The target is a Knr4/Smi1-like domain-containing protein from Pseudomonadota.

Target sequence: MPFNLSEEQLAQTEEELGAKLPHEYREAMKLDNGGEASTEEDDWEFYPIKDTSDRERLSSTCNHIINETESCKGFGNFPEEAVAIASNGLGDQMIFIKESEHFLKGVFLWLHETGELQELAATFNEIEKL

Starting nanobody, numbered sequentially along the chain: EVQLLESGGGEVQPGGSLRLSCAASGFTFRRYYMSWYRQAPGKQREWVSTISLDGNTNYAESVKGRFTISRDNAKNTLYLQMSSLRAEDTAVYYCAKTYFINGRPDEEYASWGQGTLVTVKP

A model of the two together, with the target as the first chain:
């Protein structure tokens, strides 16, 4: 069940990633850490941001974006710069792409079978988070 | 740091052949689509060919049937075998690490080599 997320907890994840996450994603996850979205062809479940502020939150965020990204790197075609933020339940991932010390603003679909990408949105604000 | 070093360019007569190589380092080569582009004098850079992680290939219509892209993931090397060369193939050829976005190689986020010159003599 999604819950709010502090700036402090979000910043801890950004420190591990080495870059600040896109603004609109940060604000959405602070309001509702996790949740769902729809795009034209898929329904998405967001991975949460890790929250260590109490035991229940820590337990509820074990599938956070850092762990799920690490799991995706087990596929031979997942880009090293990518961070997985949501799943469509078919193995494909919604990702951000890291460039140096920031993330690109675009939101991409990674197709697990081919390694191909599709642009889902020019910015996260265009994703209909439910 | 991504590094791409092209080699194998030179002068060739029409109808001749050349094999270009691109040595890659600074990234996990096997995880990425790789592409060749070329730029003729006074023209914009144009896409030549792309090879997927699994070896699936695509070619520009102008080179289809004459050029063959390949990769050796064990050597981190991309190749372009060019045959039946024409004067129009004269260009600097660039190796690129590319994402494949919306069914096409993406130039905006690509990493580029320095290029190798291919000259097809009249």

All structures and binding changes here come from a model's predictions, not from measurements.

Let's talk about Phe100Val, in the nanobody's CDR3. It is predicted to help binding greatly. Both residues rest against target Glu116 and form a backbone-to-backbone hydrogen bond with target Leu117, but in the mutant the binder's Tyr33 also reaches Glu116. Valine favors an extended backbone, which may suit pairing with this target strand, and its smaller size may let Tyr33 approach. The substitution is kept.

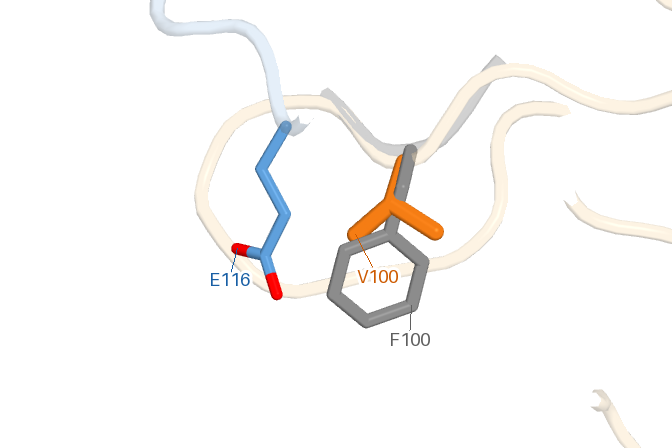
Phe100Val beside target Glu116, with the old side chain in gray, the new one in orange and the target in blue. In every panel, a dashed line is a polar contact in that particular model; the description keeps to bonds found in a majority of the models.

Tyr32Arg in CDR1, modelled against the target, gives a large loss in affinity. Tyrosine lies against target Pro79 and Glu81, hydrogen bonding to Glu81 and the backbone of Glu80. Arginine trades all this for a salt bridge to Glu80, and the binder's Arg31 loses some contacts too. On this acidic loop, opposite charge apparently cannot replace a well-fitted ring. Tyr32 stays.

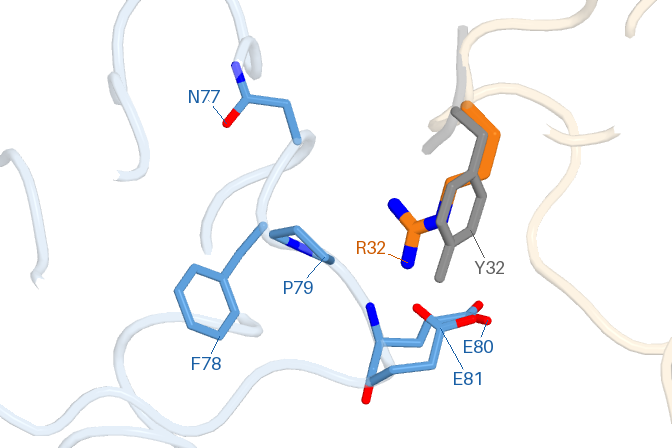
Tyr32Arg with the target loop from Asn77 to Glu81.

By the model's reckoning, the mutant combining Thr28His, Arg31Gly and Tyr109Phe is a much weaker binder than the best design so far. Arg31 hydrogen bonds to the backbone of target Lys73, Phe75 and Phe78, whereas glycine only grazes the loop. His28 keeps contact with target Glu80 and adds Gly76, while Phe109 keeps target Leu104 and adds Phe108. Losing the arginine is the likeliest cause, though it is not tested alone. All three are dropped.

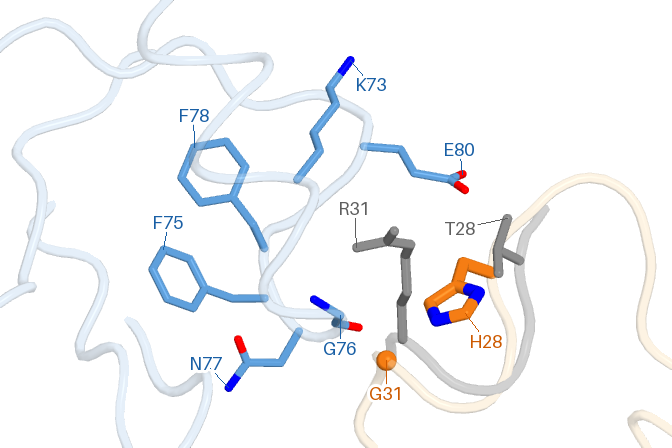
Arg31Gly and Thr28His near target Lys73, Phe75, Gly76, Phe78 and Glu80.

Adding Phe27Asn to the binder should make little difference to predicted binding. This CDR1 phenylalanine only brushes target Glu80, and asparagine has no stable contact. Nearby, the binder's Thr28 exchanges its hydrogen bonds to Glu80 for simple packing, while Arg31 gains a salt bridge to it, changes that may offset each other. Phe27 is retained.

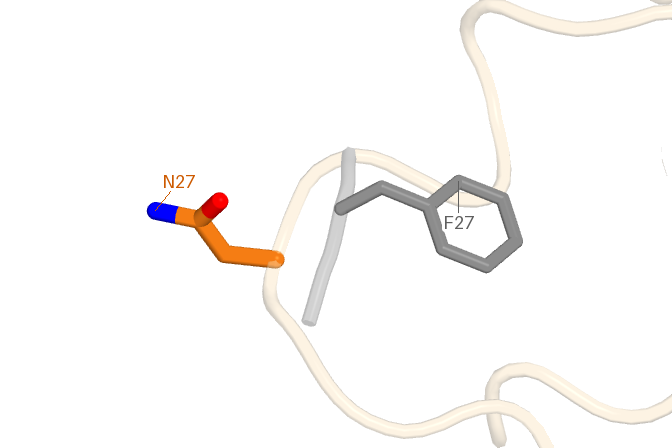
Phe27Asn, with the old binder laid onto the new pose and no target residue near enough to draw.

Gly103Leu is expected to weaken binding severely. The glycine, in CDR3, makes only glancing contact with target Glu116. The model cannot place the mutant on the target reliably, so there are no new contacts to explain the loss. A branched, hydrophobic side chain may fit poorly beside the glutamate. Gly103 stays.

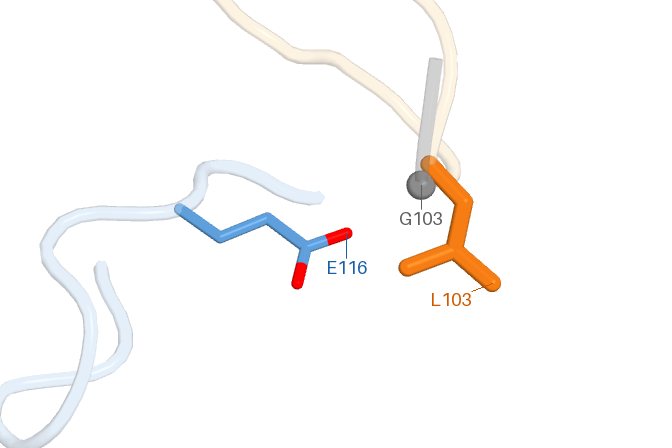
Gly103Leu beside target Glu116.

Consider Tyr109Leu, in CDR3. It is predicted to help binding. Leucine sits against target Leu104 just as tyrosine does, so the contacts alone do not explain the gain. A compact aliphatic side chain may simply fit this hydrophobic spot better. The substitution joins Phe100Val in the best design so far.

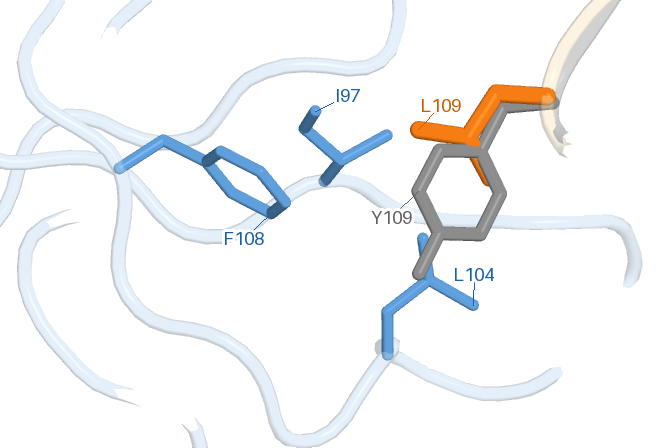
Tyr109Leu with target Ile97, Leu104 and Phe108.

The mutant carrying Arg30Ser, Tyr33Phe and Leu53Ile, assessed against the target, shows a gain in computed affinity. In CDR1, position 30 remains at the fringe of target Gly76, and in CDR2, position 53 still leans on target Asn77. Position 33 changes most: without its hydroxyl, it loses a hydrogen bond to the backbone of target Thr114 and lies against Gly115 as well as Glu116. Better ring packing may outweigh that bond, but the credit cannot be divided among the substitutions. All three are carried forward.

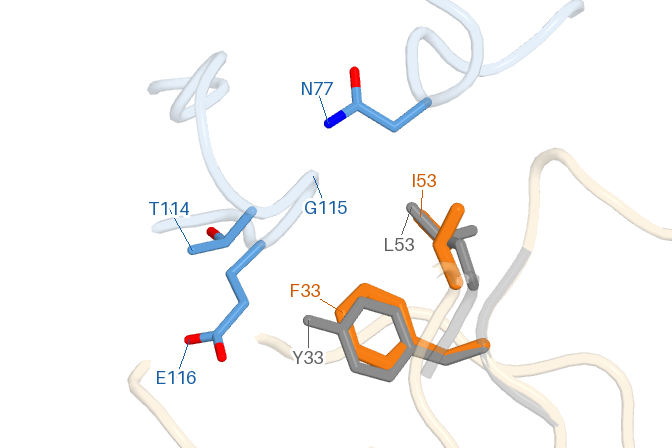
Tyr33Phe and Leu53Ile with target Asn77, Thr114, Gly115 and Glu116.

In the model's estimation, the Phe27Lys mutant is a weaker binder than the best design so far. Lysine gives up the faint contact with target Glu80. The binder's Thr28 loses its backbone hydrogen bond to that glutamate, and Arg31 gains a salt bridge to it. Similar shifts accompany the harmless Phe27Asn, so they do not account for this loss. Phe27 stays.

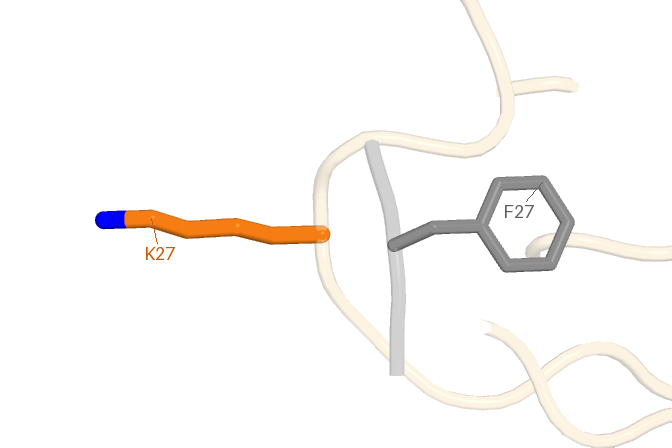
Phe27Lys, with the old binder superimposed on the new pose and no target residue within drawing range.

Introducing Phe27Trp, Ser30Met and Tyr32Val should make predicted binding far weaker. None of the new residues holds a lasting contact with the target. Tyr32's interactions with target Pro79, Glu80 and Glu81 vanish, as do the binder's Thr28 backbone bond to Glu80 and Tyr99 packing against Glu81. Given Tyr32Arg, the missing tyrosine is a plausible cause, though the other substitutions may contribute. None is kept.

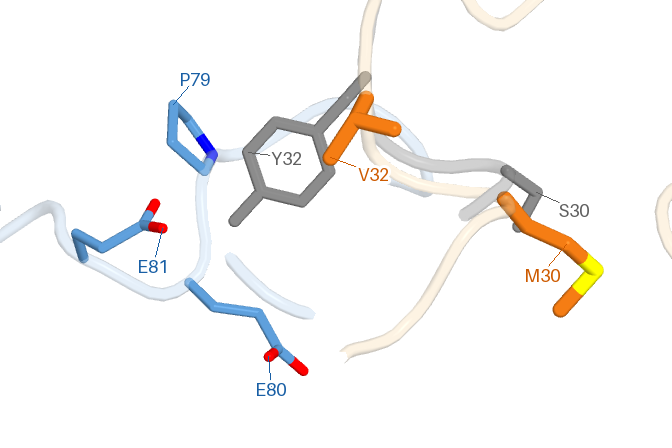
Tyr32Val and Ser30Met with target Pro79, Glu80 and Glu81.

Asp54Glu is expected to leave binding about as it is. This CDR2 aspartate skims target Glu113, and the longer glutamate also skims Thr114. The charge is unchanged and neither side chain engages firmly, which suggests a peripheral position. Asp54 is retained.

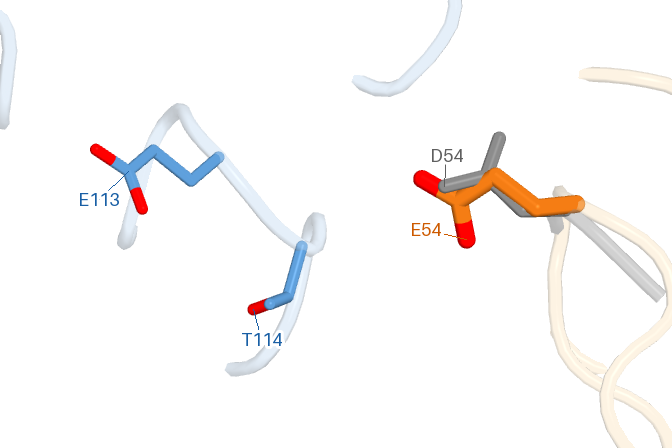
Asp54Glu near target Glu113 and Thr114.

Now take Tyr32Ile, Phe33Trp and Tyr99Arg together. They are predicted to hurt binding badly. Beforehand, the binder's Tyr32 and Tyr99 both press on target Pro79 and hydrogen bond to Glu81, while Phe33 covers target Gly115 and Glu116. The mutant has no dependable bound structure, so the blame cannot be assigned, although removing both tyrosines probably costs a great deal. The set is discarded.

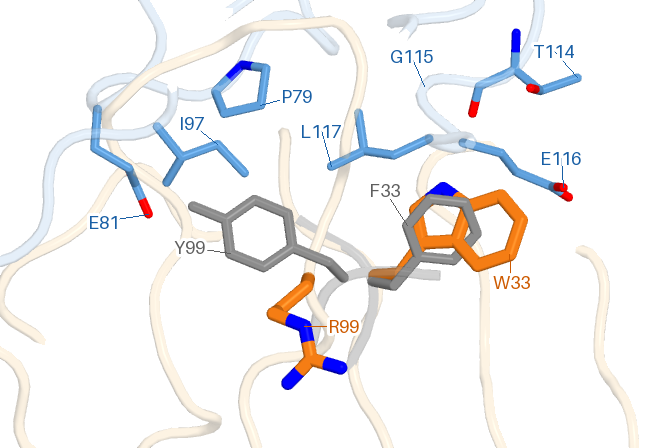
Tyr99Arg and Phe33Trp laid onto the earlier design's pose, with target Pro79, Glu81, Ile97 and Thr114 to Leu117.

Asn102Thr, modelled against the target, brings a loss in affinity. Either residue at this CDR3 position pairs its backbone with that of target Leu117, but only asparagine also hydrogen bonds to the backbone of target Glu119. Threonine's hydroxyl probably cannot reach as far as the amide. Asn102 stays.

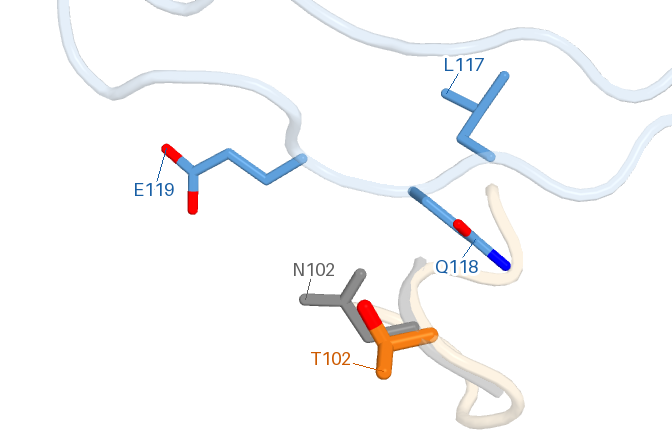
Asn102Thr along target Leu117, Gln118 and Glu119.

By the model's reckoning, the Tyr99Asn mutant binds far more weakly than the best design so far. This CDR3 tyrosine spans target Pro79, Glu81 and Leu117 and hydrogen bonds to Glu81, whereas asparagine scarcely reaches Leu117. The binder's Arg31 also loses its hold on target Phe75, Phe78 and Glu80, suggesting that the ring helps seat the neighboring loop. Tyr99 is retained.

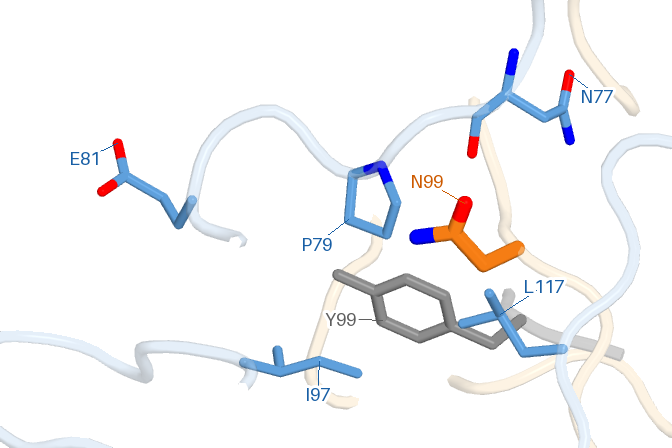
Tyr99Asn with target Asn77, Pro79, Glu81, Ile97 and Leu117.

Adding Gly103Lys should leave predicted binding much the same. Like glycine, lysine has only marginal contact with target Glu116. The earlier loss with leucine therefore seems not to reflect a strict need for glycine. A flexible, charged chain may be easier to accommodate, although the two mutants are made in different backgrounds. Gly103 stays.

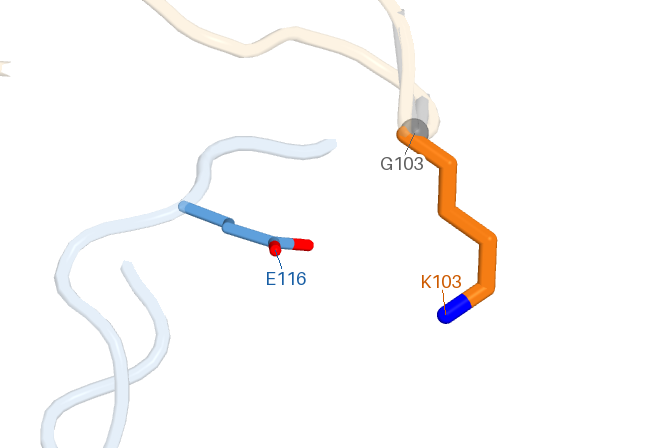
Gly103Lys beside target Glu116.

Together, Ser30Asn, Tyr32Lys and Ile53Ser are expected to weaken binding sharply. Lys32 merely brushes target Phe78 and Glu80, in place of tyrosine's packing and hydrogen bonds. Ser53 lets go of target Asn77, and Asn30 finds no steady partner. The binder's Arg31 shifts from target Phe78 and Glu80 toward Gly76, and Thr28 loses its backbone bond to Glu80. This again fits a need for Tyr32, without isolating it. None is carried forward.

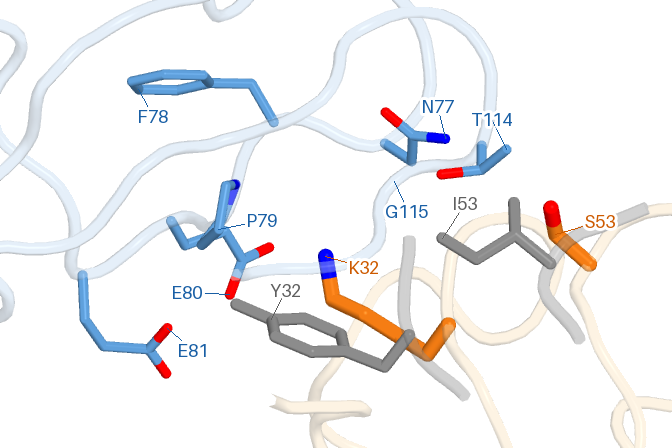
Tyr32Lys and Ile53Ser with target Asn77 to Glu81, Thr114 and Gly115.

Let's look at Val100Ile. It is predicted to make no real difference to binding. Isoleucine preserves both the contact with target Glu116 and the backbone hydrogen bond to Leu117. Like valine, it is beta-branched, consistent with a preference for strand-forming residues here. Val100 is retained.

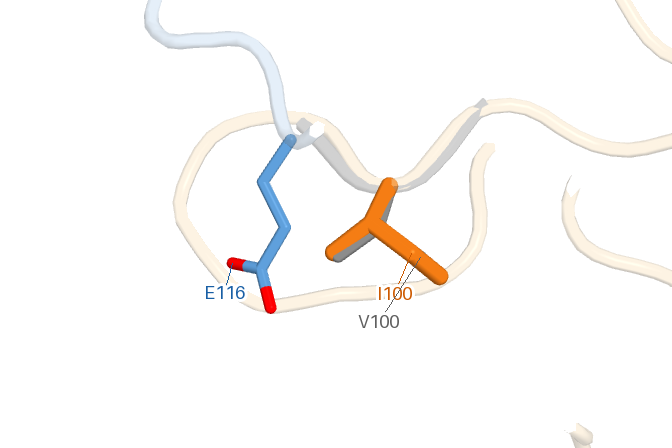
Val100Ile beside target Glu116.

Tyr99His, assessed against the target, shows a loss in computed affinity. Histidine still touches target Pro79 and Leu117 and hydrogen bonds to Glu81, but no longer packs against that glutamate. The smaller ring seems to do part of tyrosine's job, which would explain why it costs less than asparagine. Tyr99 stays.

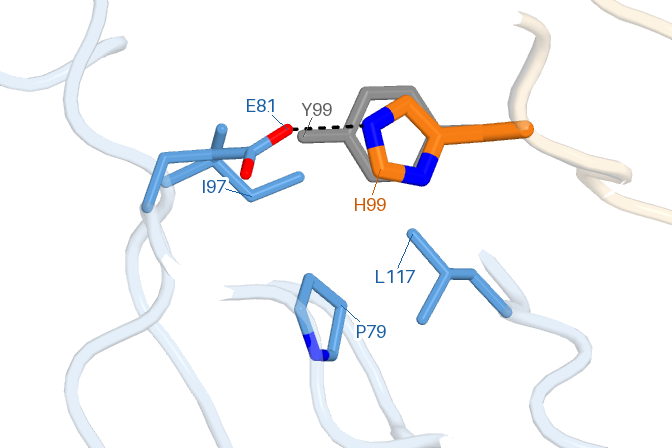
Tyr99His with target Pro79, Glu81, Ile97 and Leu117.

The best design overall carries Arg30Ser, Tyr33Phe, Leu53Ile, Phe100Val and Tyr109Leu. It is predicted to bind far better than the starting nanobody, with a confidently modelled interface.

Final sequence: EVQLLESGGGEVQPGGSLRLSCAASGFTFSRYFMSWYRQAPGKQREWVSTISIDGNTNYAESVKGRFTISRDNAKNTLYLQMSSLRAEDTAVYYCAKTYVINGRPDEELASWGQGTLVTVKP

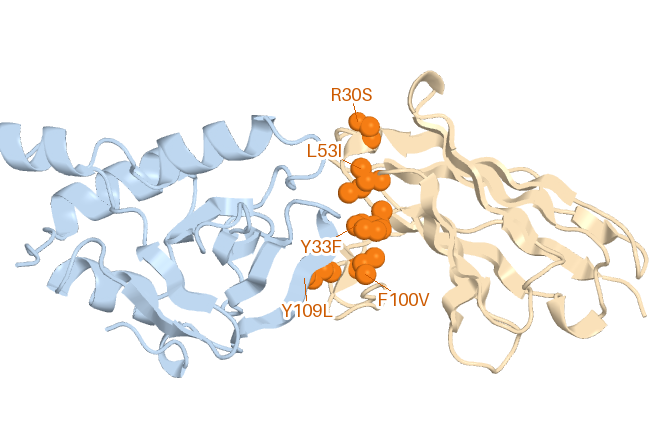
The whole final complex, with the target in pale blue, the binder in pale orange and the side chains that differ from the start as orange spheres.

The predictions favor a binder that holds both the target loop from Phe75 to Glu81 and the target strand around Leu117. On the loop, they favor the binder's Arg31 for hydrogen bonding to the backbone, and tyrosines at 32 and 99 for covering target Pro79 and bonding to Glu81. In support, the binder's Thr28 bonds to target Glu80, its Lys97 forms a salt bridge with target Glu81, and its Ile53 rests on target Asn77.

Along the strand, the predictions favor valine or isoleucine at binder position 100 and asparagine at 102, both paired with the backbone of target Leu117. The binder's Phe33 covers target Gly115 and Glu116, though its benefit is seen only in combination. Aliphatic side chains suit the nearby hydrophobic surface, with binder Ile101 on target Phe108 and Leu117, and binder Leu109 on target Leu104.

The binder's peripheral positions 27, 54 and 103 yield no predicted gain from the residues tried, and Lys27 and Leu103 are disfavored. Above all, the predictions argue against stripping the side chain from Arg31, shrinking Tyr99, or trading Tyr32 for a positive charge simply because the target is acidic.